# Designing a minibinder against tRNA adenosine deaminase

The target is tRNA adenosine deaminase from Actinomycetota: MSDVSDANYEASSDGVVAANEVDIAVAAWHEEGRWNLALLPDAHDLPHIIDRLKSQQTNGGAIALLAIDEEFFMLIRVLGSHISMFLSDVTCALDYEVAAEFLELCDLDSPEEDDEPLPVGHLDILADLGVNSMELSALCDDAELFPDEQLEAIASRLGFADQFAELLEL

Starting binder: PSFEDLPPEFREPIRKVIEKIEEDGVRDPRKLDKKVRKYSNEYGIPADEKRDAKEYVREYFRNN

The two are predicted to dock like this:
Amino acid sequence: MSDVSDANYEASSDGVVAANEVDIAVAAWHEEGRWNLALLPDAHDLPHIIDRLKSQQTNGGAIALLAIDEEFFMLIRVLGSHISMFLSDVTCALDYEVAAEFLELCDLDSPEEDDEPLPVGHLDILADLGVNSMELSALCDDAELFPDEQLEAIASRLGFADQFAELLEL
Amino acid sequence: PSFEDLPPEFREPIRKVIEKIEEDGVRDPRKLDKKVRKYSNEYGIPADEKRDAKEYVREYFRNN
Repeated sequence: MSDVSDANYEASSDGVVAANEVDIAVAAWHEEGRWNLALLPDAHDLPHIIDRLKSQQTNGGAIALLAIDEEFFMLIRVLGSHISMFLSDVTCALDYEVAAEFLELCDLDSPEEDDEPLPVGHLDILADLGVNSMELSALCDDAELFPDEQLEAIASRLGFADQFAELLEL
Repeated sequence: PSFEDLPPEFREPIRKVIEKIEEDGVRDPRKLDKKVRKYSNEYGIPADEKRDAKEYVREYFRNN
């Protein structure tokens, strides 16, 4: 730790991963037959996001939808104590701390520079909600879609496309 | 996307990105985006220009 002589003095807080460029950070949870959505603060810290989802979730759990720097998207899902995570492009861990943190939390090996831009993690993260692993992988493989468009497609399949667009002022 | 849709200050950086990708010999659309990411970071293309840059590079290699 830098411990810049001010342990109780957080003016230069070093726990925040400020270098990431978050385009979208949204939490979604299902309650009494409807979806509820809210913006997420500080999408650069996965443990914090997981804790926020745990506090936000209802009986149906909660999902974080993240889009980073026009390069990749990430899903984090909490259902009770069960945590599932999905990263759309493993090679982004070479350039983005939040993606590298994903690999650490999932105990996955770091990619090499010439590796394929493949999705990793819990590919069946949305299968019980009607988006199976093949559909999710196909979204990642579509070279015409950017991460925000991939998340919009997911929101549509899950039934909250209009709320998603409204929250993001699309 | 047209080259003129890019801000003037990023037009030369995009040409350099294309030059580097041509040297690499990459044509696979998914790998093009990865190369744009790599070289765009090197030449300082900001996030709000990345989409237009990627679209331009995809179209360039589709046509050439």

All structures, gains, losses and ties described here are computed rather than measured.

## The acidic surface and its rim

What is your call on the binder mutations Arg37Leu, Arg51Leu, Lys54Met and Glu55Lys together: keep, cut or indifferent?

Cut; predicted binding worsens greatly, and the starting binder remains the reference, the design to beat. Originally, Arg37, Arg51 and Lys54 between them form salt bridges with target Glu70, Glu71, Asp89, Asp95 and Asp148. The variant cannot be placed reliably, probably because hydrophobic side chains leave these acids without partners.

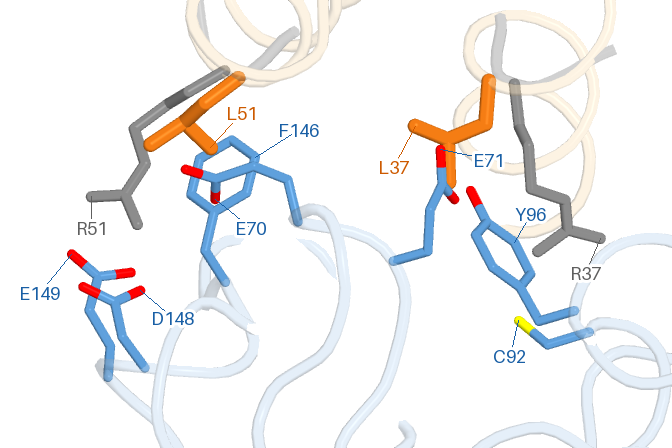
Arg37Leu and Arg51Leu overlaid on the earlier pose near target Glu70, Glu71 and Phe146, with old side chains gray, new ones orange and target residues blue. Dashes in these pictures mark polar contacts in a single prediction; the discussion ignores those that don't recur across predictions.

How is binding affected by Arg30Leu?

Positively, the prediction says, and this design becomes the reference. In helix 2, leucine gives up arginine's salt bridge with target Asp141 but still rests against that residue. Both Leu30 and binder Pro29 now touch target Ala143, suggesting that nonpolar contact repays the lost charge pair.

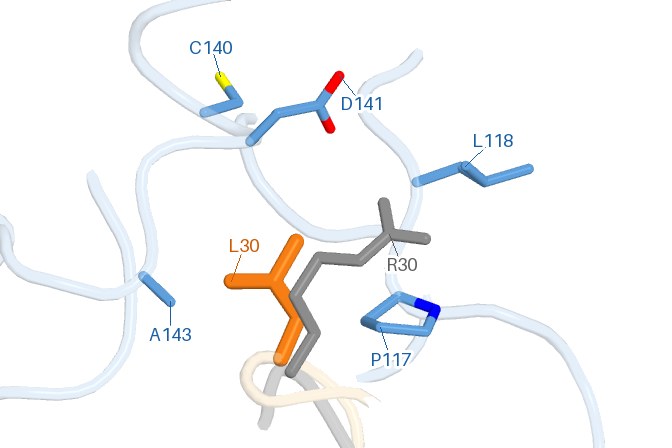
Arg30Leu beside target Asp141 and Ala143.

After Phe10Tyr, Lys31Trp, Ala47Lys and Glu55Ile, does the binder bind more or less avidly?

More avidly, by prediction, and all four carry forward. Trp31 trades a salt bridge with target Glu116 for broad contact along the Asp114 to Pro117 loop. Where Ala47 only grazes target Asp69, Lys47 lies against it, pairs with Asp23 and hydrogen-bonds to the Asn20 backbone. Ile55 keeps the contact with target Phe146, while position 10 stays off the interface. No single mutation can take the credit.

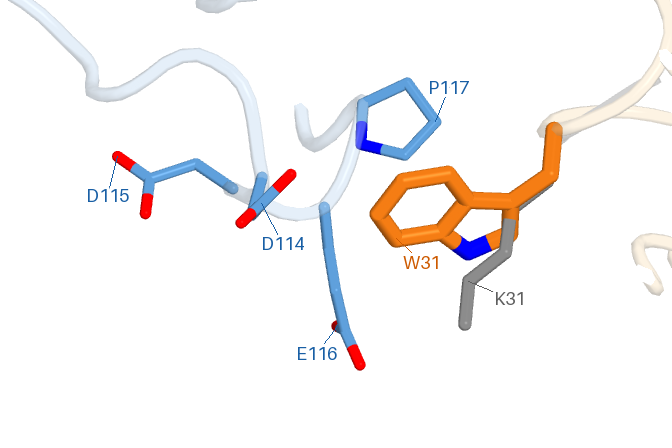
Lys31Trp beside target Asp114, Asp115, Glu116 and Pro117.

Judge the Arg62Lys design: does binding drop?

No, predicted binding holds about steady, and the reference keeps arginine. The shorter lysine in helix 3 only brushes target Glu144 instead of forming a salt bridge, so that pairing seems to contribute little.

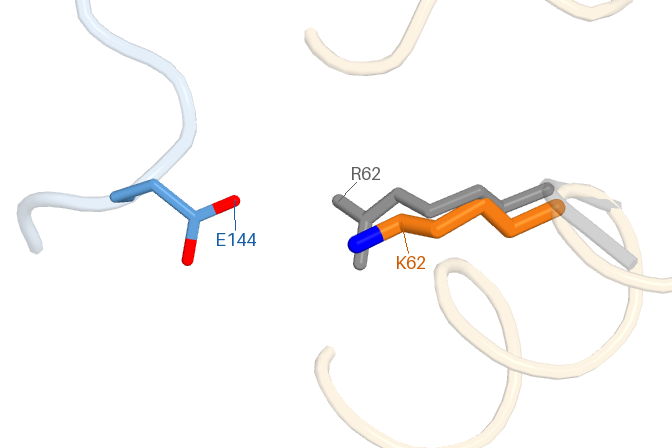
Arg62Lys near target Glu144.

## Around the target's acidic loops

How does a design with Leu30Ile and Lys50Asn bind compared with the reference?

It is predicted to bind far more weakly and is discarded. Ile30 keeps leucine's contacts and adds target Pro117. Asn50, however, loses lysine's salt bridges with target Asp69 and Glu71 and its hydrogen bond to Tyr96, while binder Lys34 and Arg37 also lose contacts. Removing the charge at position 50 is the likelier cause, though it is not tested alone.

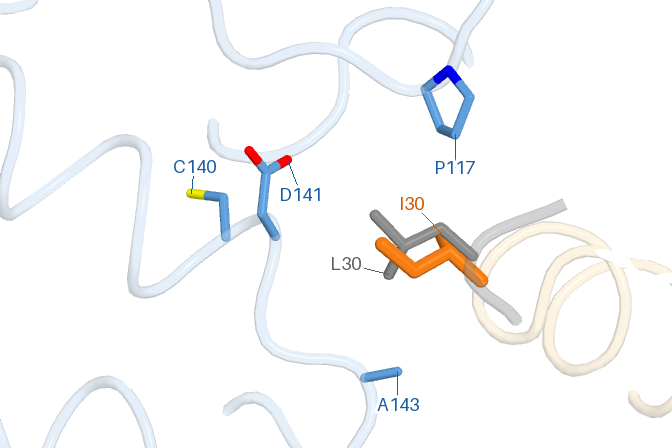
Leu30Ile among target Pro117, Asp141 and Ala143.

Would you keep Lys54Arg, cut it or be indifferent?

Cut it; modelled binding worsens. Like lysine, arginine in this helix 3 position engages the target's Glu70 backbone, Glu71 and Phe146, so its own contacts do not explain the result. Binder Arg37 loses its bridge to target Glu71, and binder Lys50 its bond to the target Asp69 backbone, hinting that the bulkier group disturbs its neighbors.

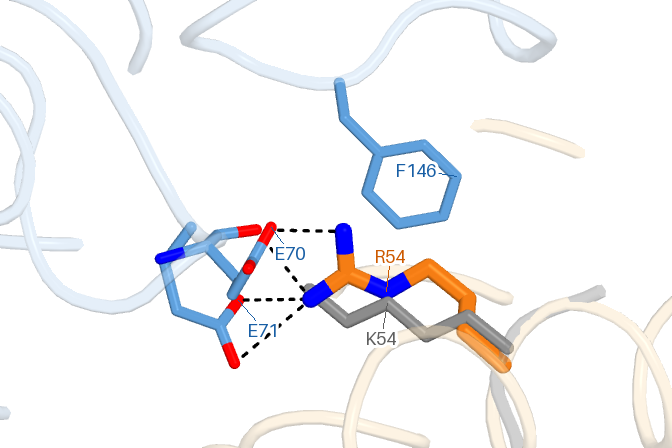
Lys54Arg beside target Glu70, Glu71 and Phe146.

How do Lys34Leu and Lys47Glu affect binding?

Very negatively in the prediction, which finds no dependable binding arrangement, so neither is kept. Leucine cannot reproduce the hydrogen bonds from the Lys34 side chain to the backbone of target Glu113 and Asp115. Glu47 would put a negative charge near target Asp23, lysine's former partner. Either change could be responsible.

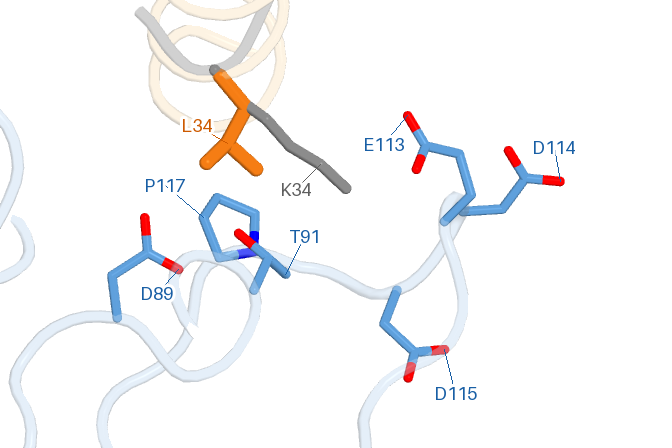
Lys34Leu overlaid on the earlier pose near target Thr91, Glu113 and Asp115.

## Target Ala143 and the interface edges

With Asp33Glu and Arg58Asp, is the target bound more or less avidly?

Less avidly, the computation suggests, and the reference stands. Glu33 reaches target Ala143, where Asp33 has no lasting contact. Asp58 loses arginine's hydrogen bond to the target Ala143 backbone and its contact with Phe146, and binder Arg37, Lys50 and Lys54 shed polar contacts too. A short acid probably suits this negative surface poorly.

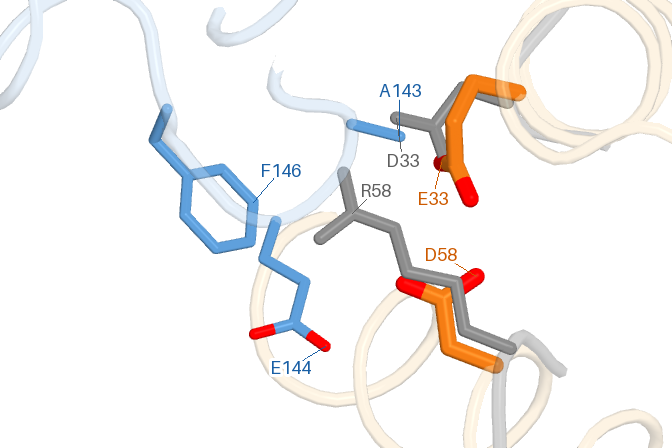
Arg58Asp and Asp33Glu near target Ala143, Glu144 and Phe146.

Consider Leu30His with Lys47Tyr: does binding drop?

Yes, predicted binding drops, and both are set aside. His30 retains leucine's contacts and adds a hydrogen bond to the target Asp141 backbone. Tyr47 replaces the salt bridge to target Asp23 with a hydrogen bond and lets go of Asn20. The missing charge may be the problem, although histidine could share the blame.

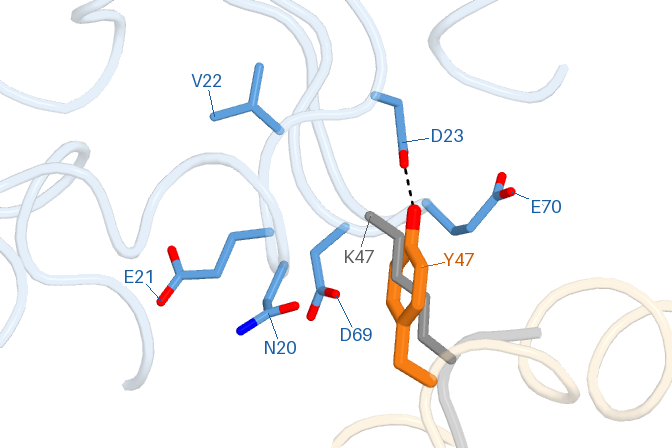
Lys47Tyr near target Asn20, Asp23, Asp69 and Glu70.

How does the Asp33Asn design compare with the reference?

It is predicted to bind more tightly and becomes the new reference. Unlike aspartate, Asn33 in helix 2 hydrogen-bonds to the target Ala143 backbone, and binder Lys34 gains contact with target Pro117. The amide probably helps by supplying a hydrogen-bond donor while removing a negative charge near an acidic target.

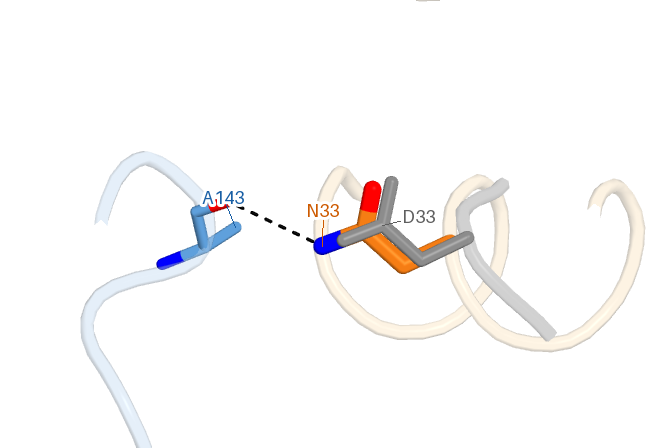
Asp33Asn beside target Ala143.

## Helix 2 and the supporting scaffold

What is your call on Arg37Tyr with Lys38Asn: keep, cut or indifferent?

Cut; computed binding worsens sharply. Tyr37 touches target Glu71 and hydrogen-bonds to Tyr96, but forfeits arginine's salt bridges with Asp89 and Asp95. Asn38 loses lysine's bridge to target Glu113, and binder Lys34 shifts from its backbone partners to target Asp89. Neutral side chains appear to be poor substitutes for this pair of charges.

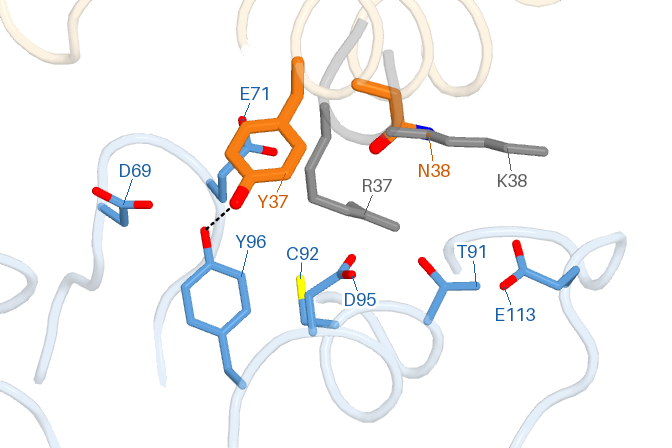
Arg37Tyr and Lys38Asn near target Glu71, Asp95, Tyr96 and Glu113.

What effect do Pro1Ile and Leu32Ile have on binding?

A positive one, by prediction, and both join the reference. Neither the N-terminal residue nor position 32 in helix 2 contacts the target consistently, before or after. Binder Arg58 gains packing against target Ala143, perhaps through a subtle adjustment of the fold, but the contacts do not clearly explain the improvement.

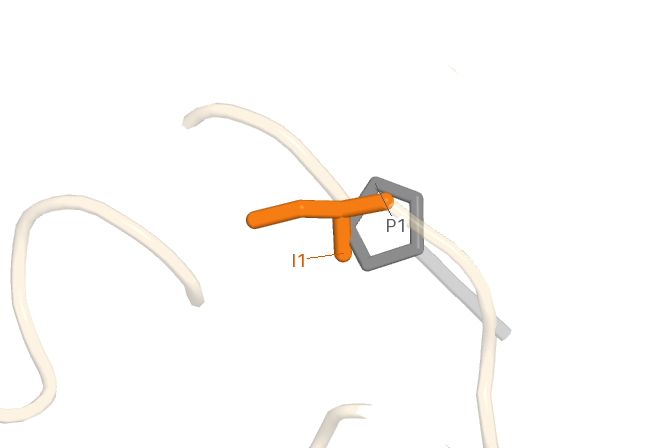
Pro1Ile, with no target residue near enough to draw.

After Asp24Glu, does the binder hold the target more or less avidly?

Apparently neither; predicted binding looks unchanged, and Asp24 stays. This helix 1 position makes no persistent target contact with either side chain, and the charge is the same.

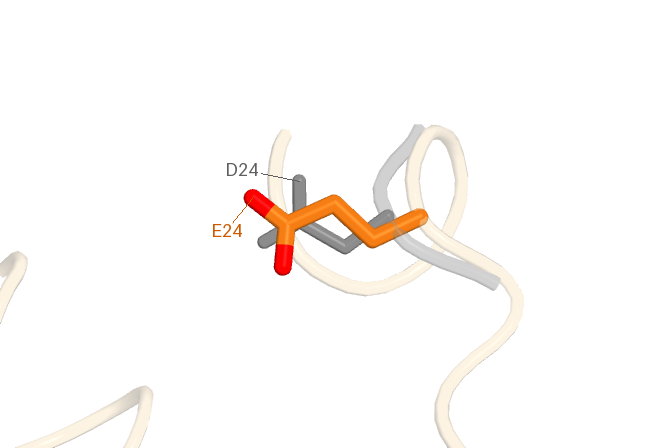
Asp24Glu, with no target residue within drawing range.

Judge Trp31Lys together with Lys54Asn: does binding fall?

Yes, modelled binding falls, so the reference is unchanged. Lys31 recovers the salt bridge with target Glu116 but covers less of that loop, and binder Asp28 again sits near the like-charged Glu116. Asn54 still touches target Phe146 but loses Glu70 and Glu71. The losses at both positions plausibly matter, and this design cannot separate them.

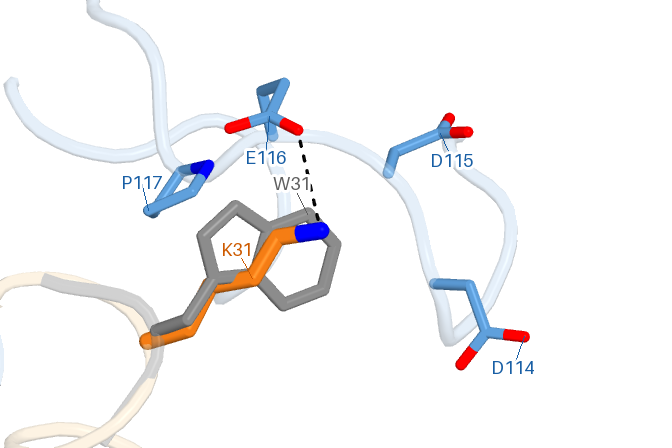
Trp31Lys along target Asp114 to Pro117.

How does the Ser2Arg design bind relative to the reference?

It is expected to bind about as well, and is not adopted. Neither residue in this terminal loop engages the target steadily, which suggests that extra positive charge does little without a partner.

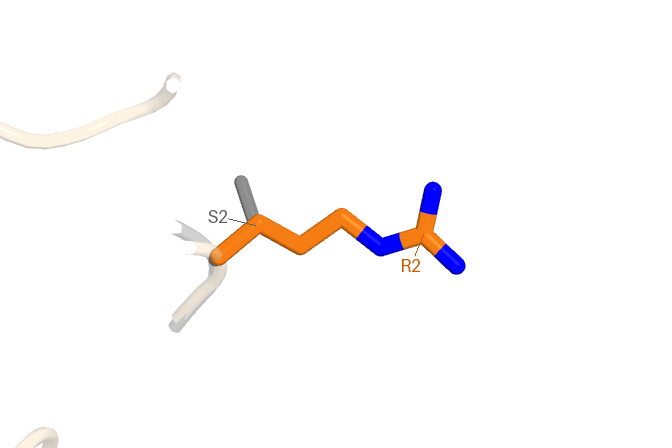
Ser2Arg, with no target residue close enough to show.

Is Leu30Lys one to keep, cut or treat with indifference?

Indifference; predicted binding is flat, and leucine stays. Lysine preserves packing against target Asp141 and Ala143, adds Pro117, and hydrogen-bonds to the Pro117 and Cys140 backbones. Positive charge is evidently tolerated here, so the original arginine's shortcoming may be its lack of contact with target Ala143.

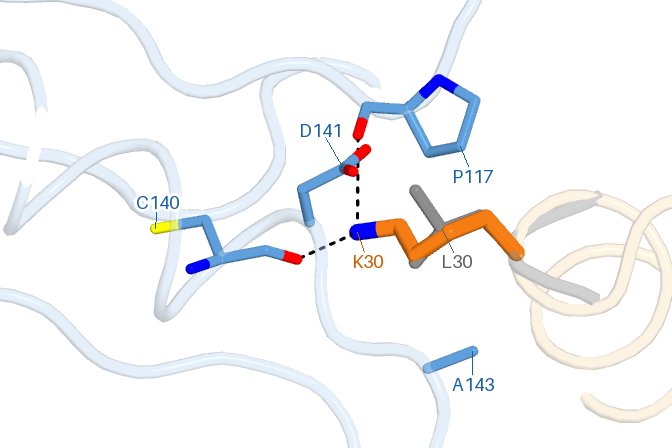
Leu30Lys among target Pro117, Cys140, Asp141 and Ala143.

## The whole interface

The best design, predicted to bind far better than the start, carries Pro1Ile, Phe10Tyr, Arg30Leu, Lys31Trp, Leu32Ile, Asp33Asn, Ala47Lys and Glu55Ile.

Its sequence: ISFEDLPPEYREPIRKVIEKIEEDGVRDPLWINKKVRKYSNEYGIPKDEKRDAKIYVREYFRNN

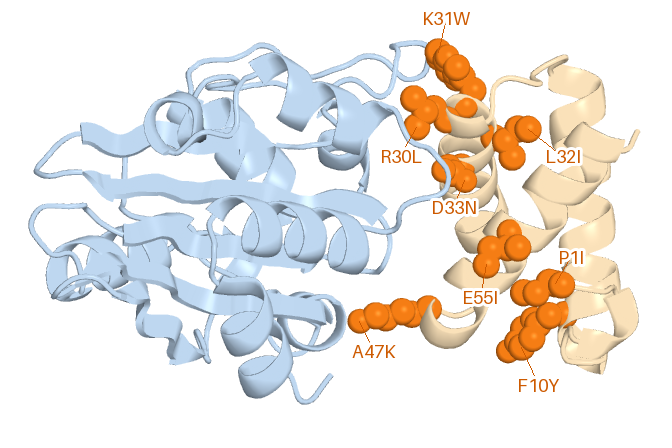
The final complex, with the target pale blue, the binder pale orange and side chains that differ from the start as orange spheres.

The predictions favor positive side chains placed precisely along binder helices 2 and 3. Arg37 serves target Glu71, Asp89 and Asp95, and Lys47 reaches target Asp23. Lys50, Arg51 and Lys54 cover the target's Asp69 to Glu71 stretch, while Lys34 and Arg58 donate hydrogen bonds to target backbone. Most of this evidence comes from combined mutations, so individual contributions remain uncertain.

Around those charges, the predictions favor close packing and a neutral donor: leucine or lysine at position 30 and asparagine at 33, both meeting target Ala143. Binder Trp31 on the target's Asp114 to Pro117 loop and binder Ile55 on target Phe146 belong to a favorable combination.

They disfavor replacing the central basic residues with neutral or acidic ones, and even swapping Lys54 for arginine. Conservative mutations at binder positions 24 and 62, or added charge at position 2, bring no predicted gain.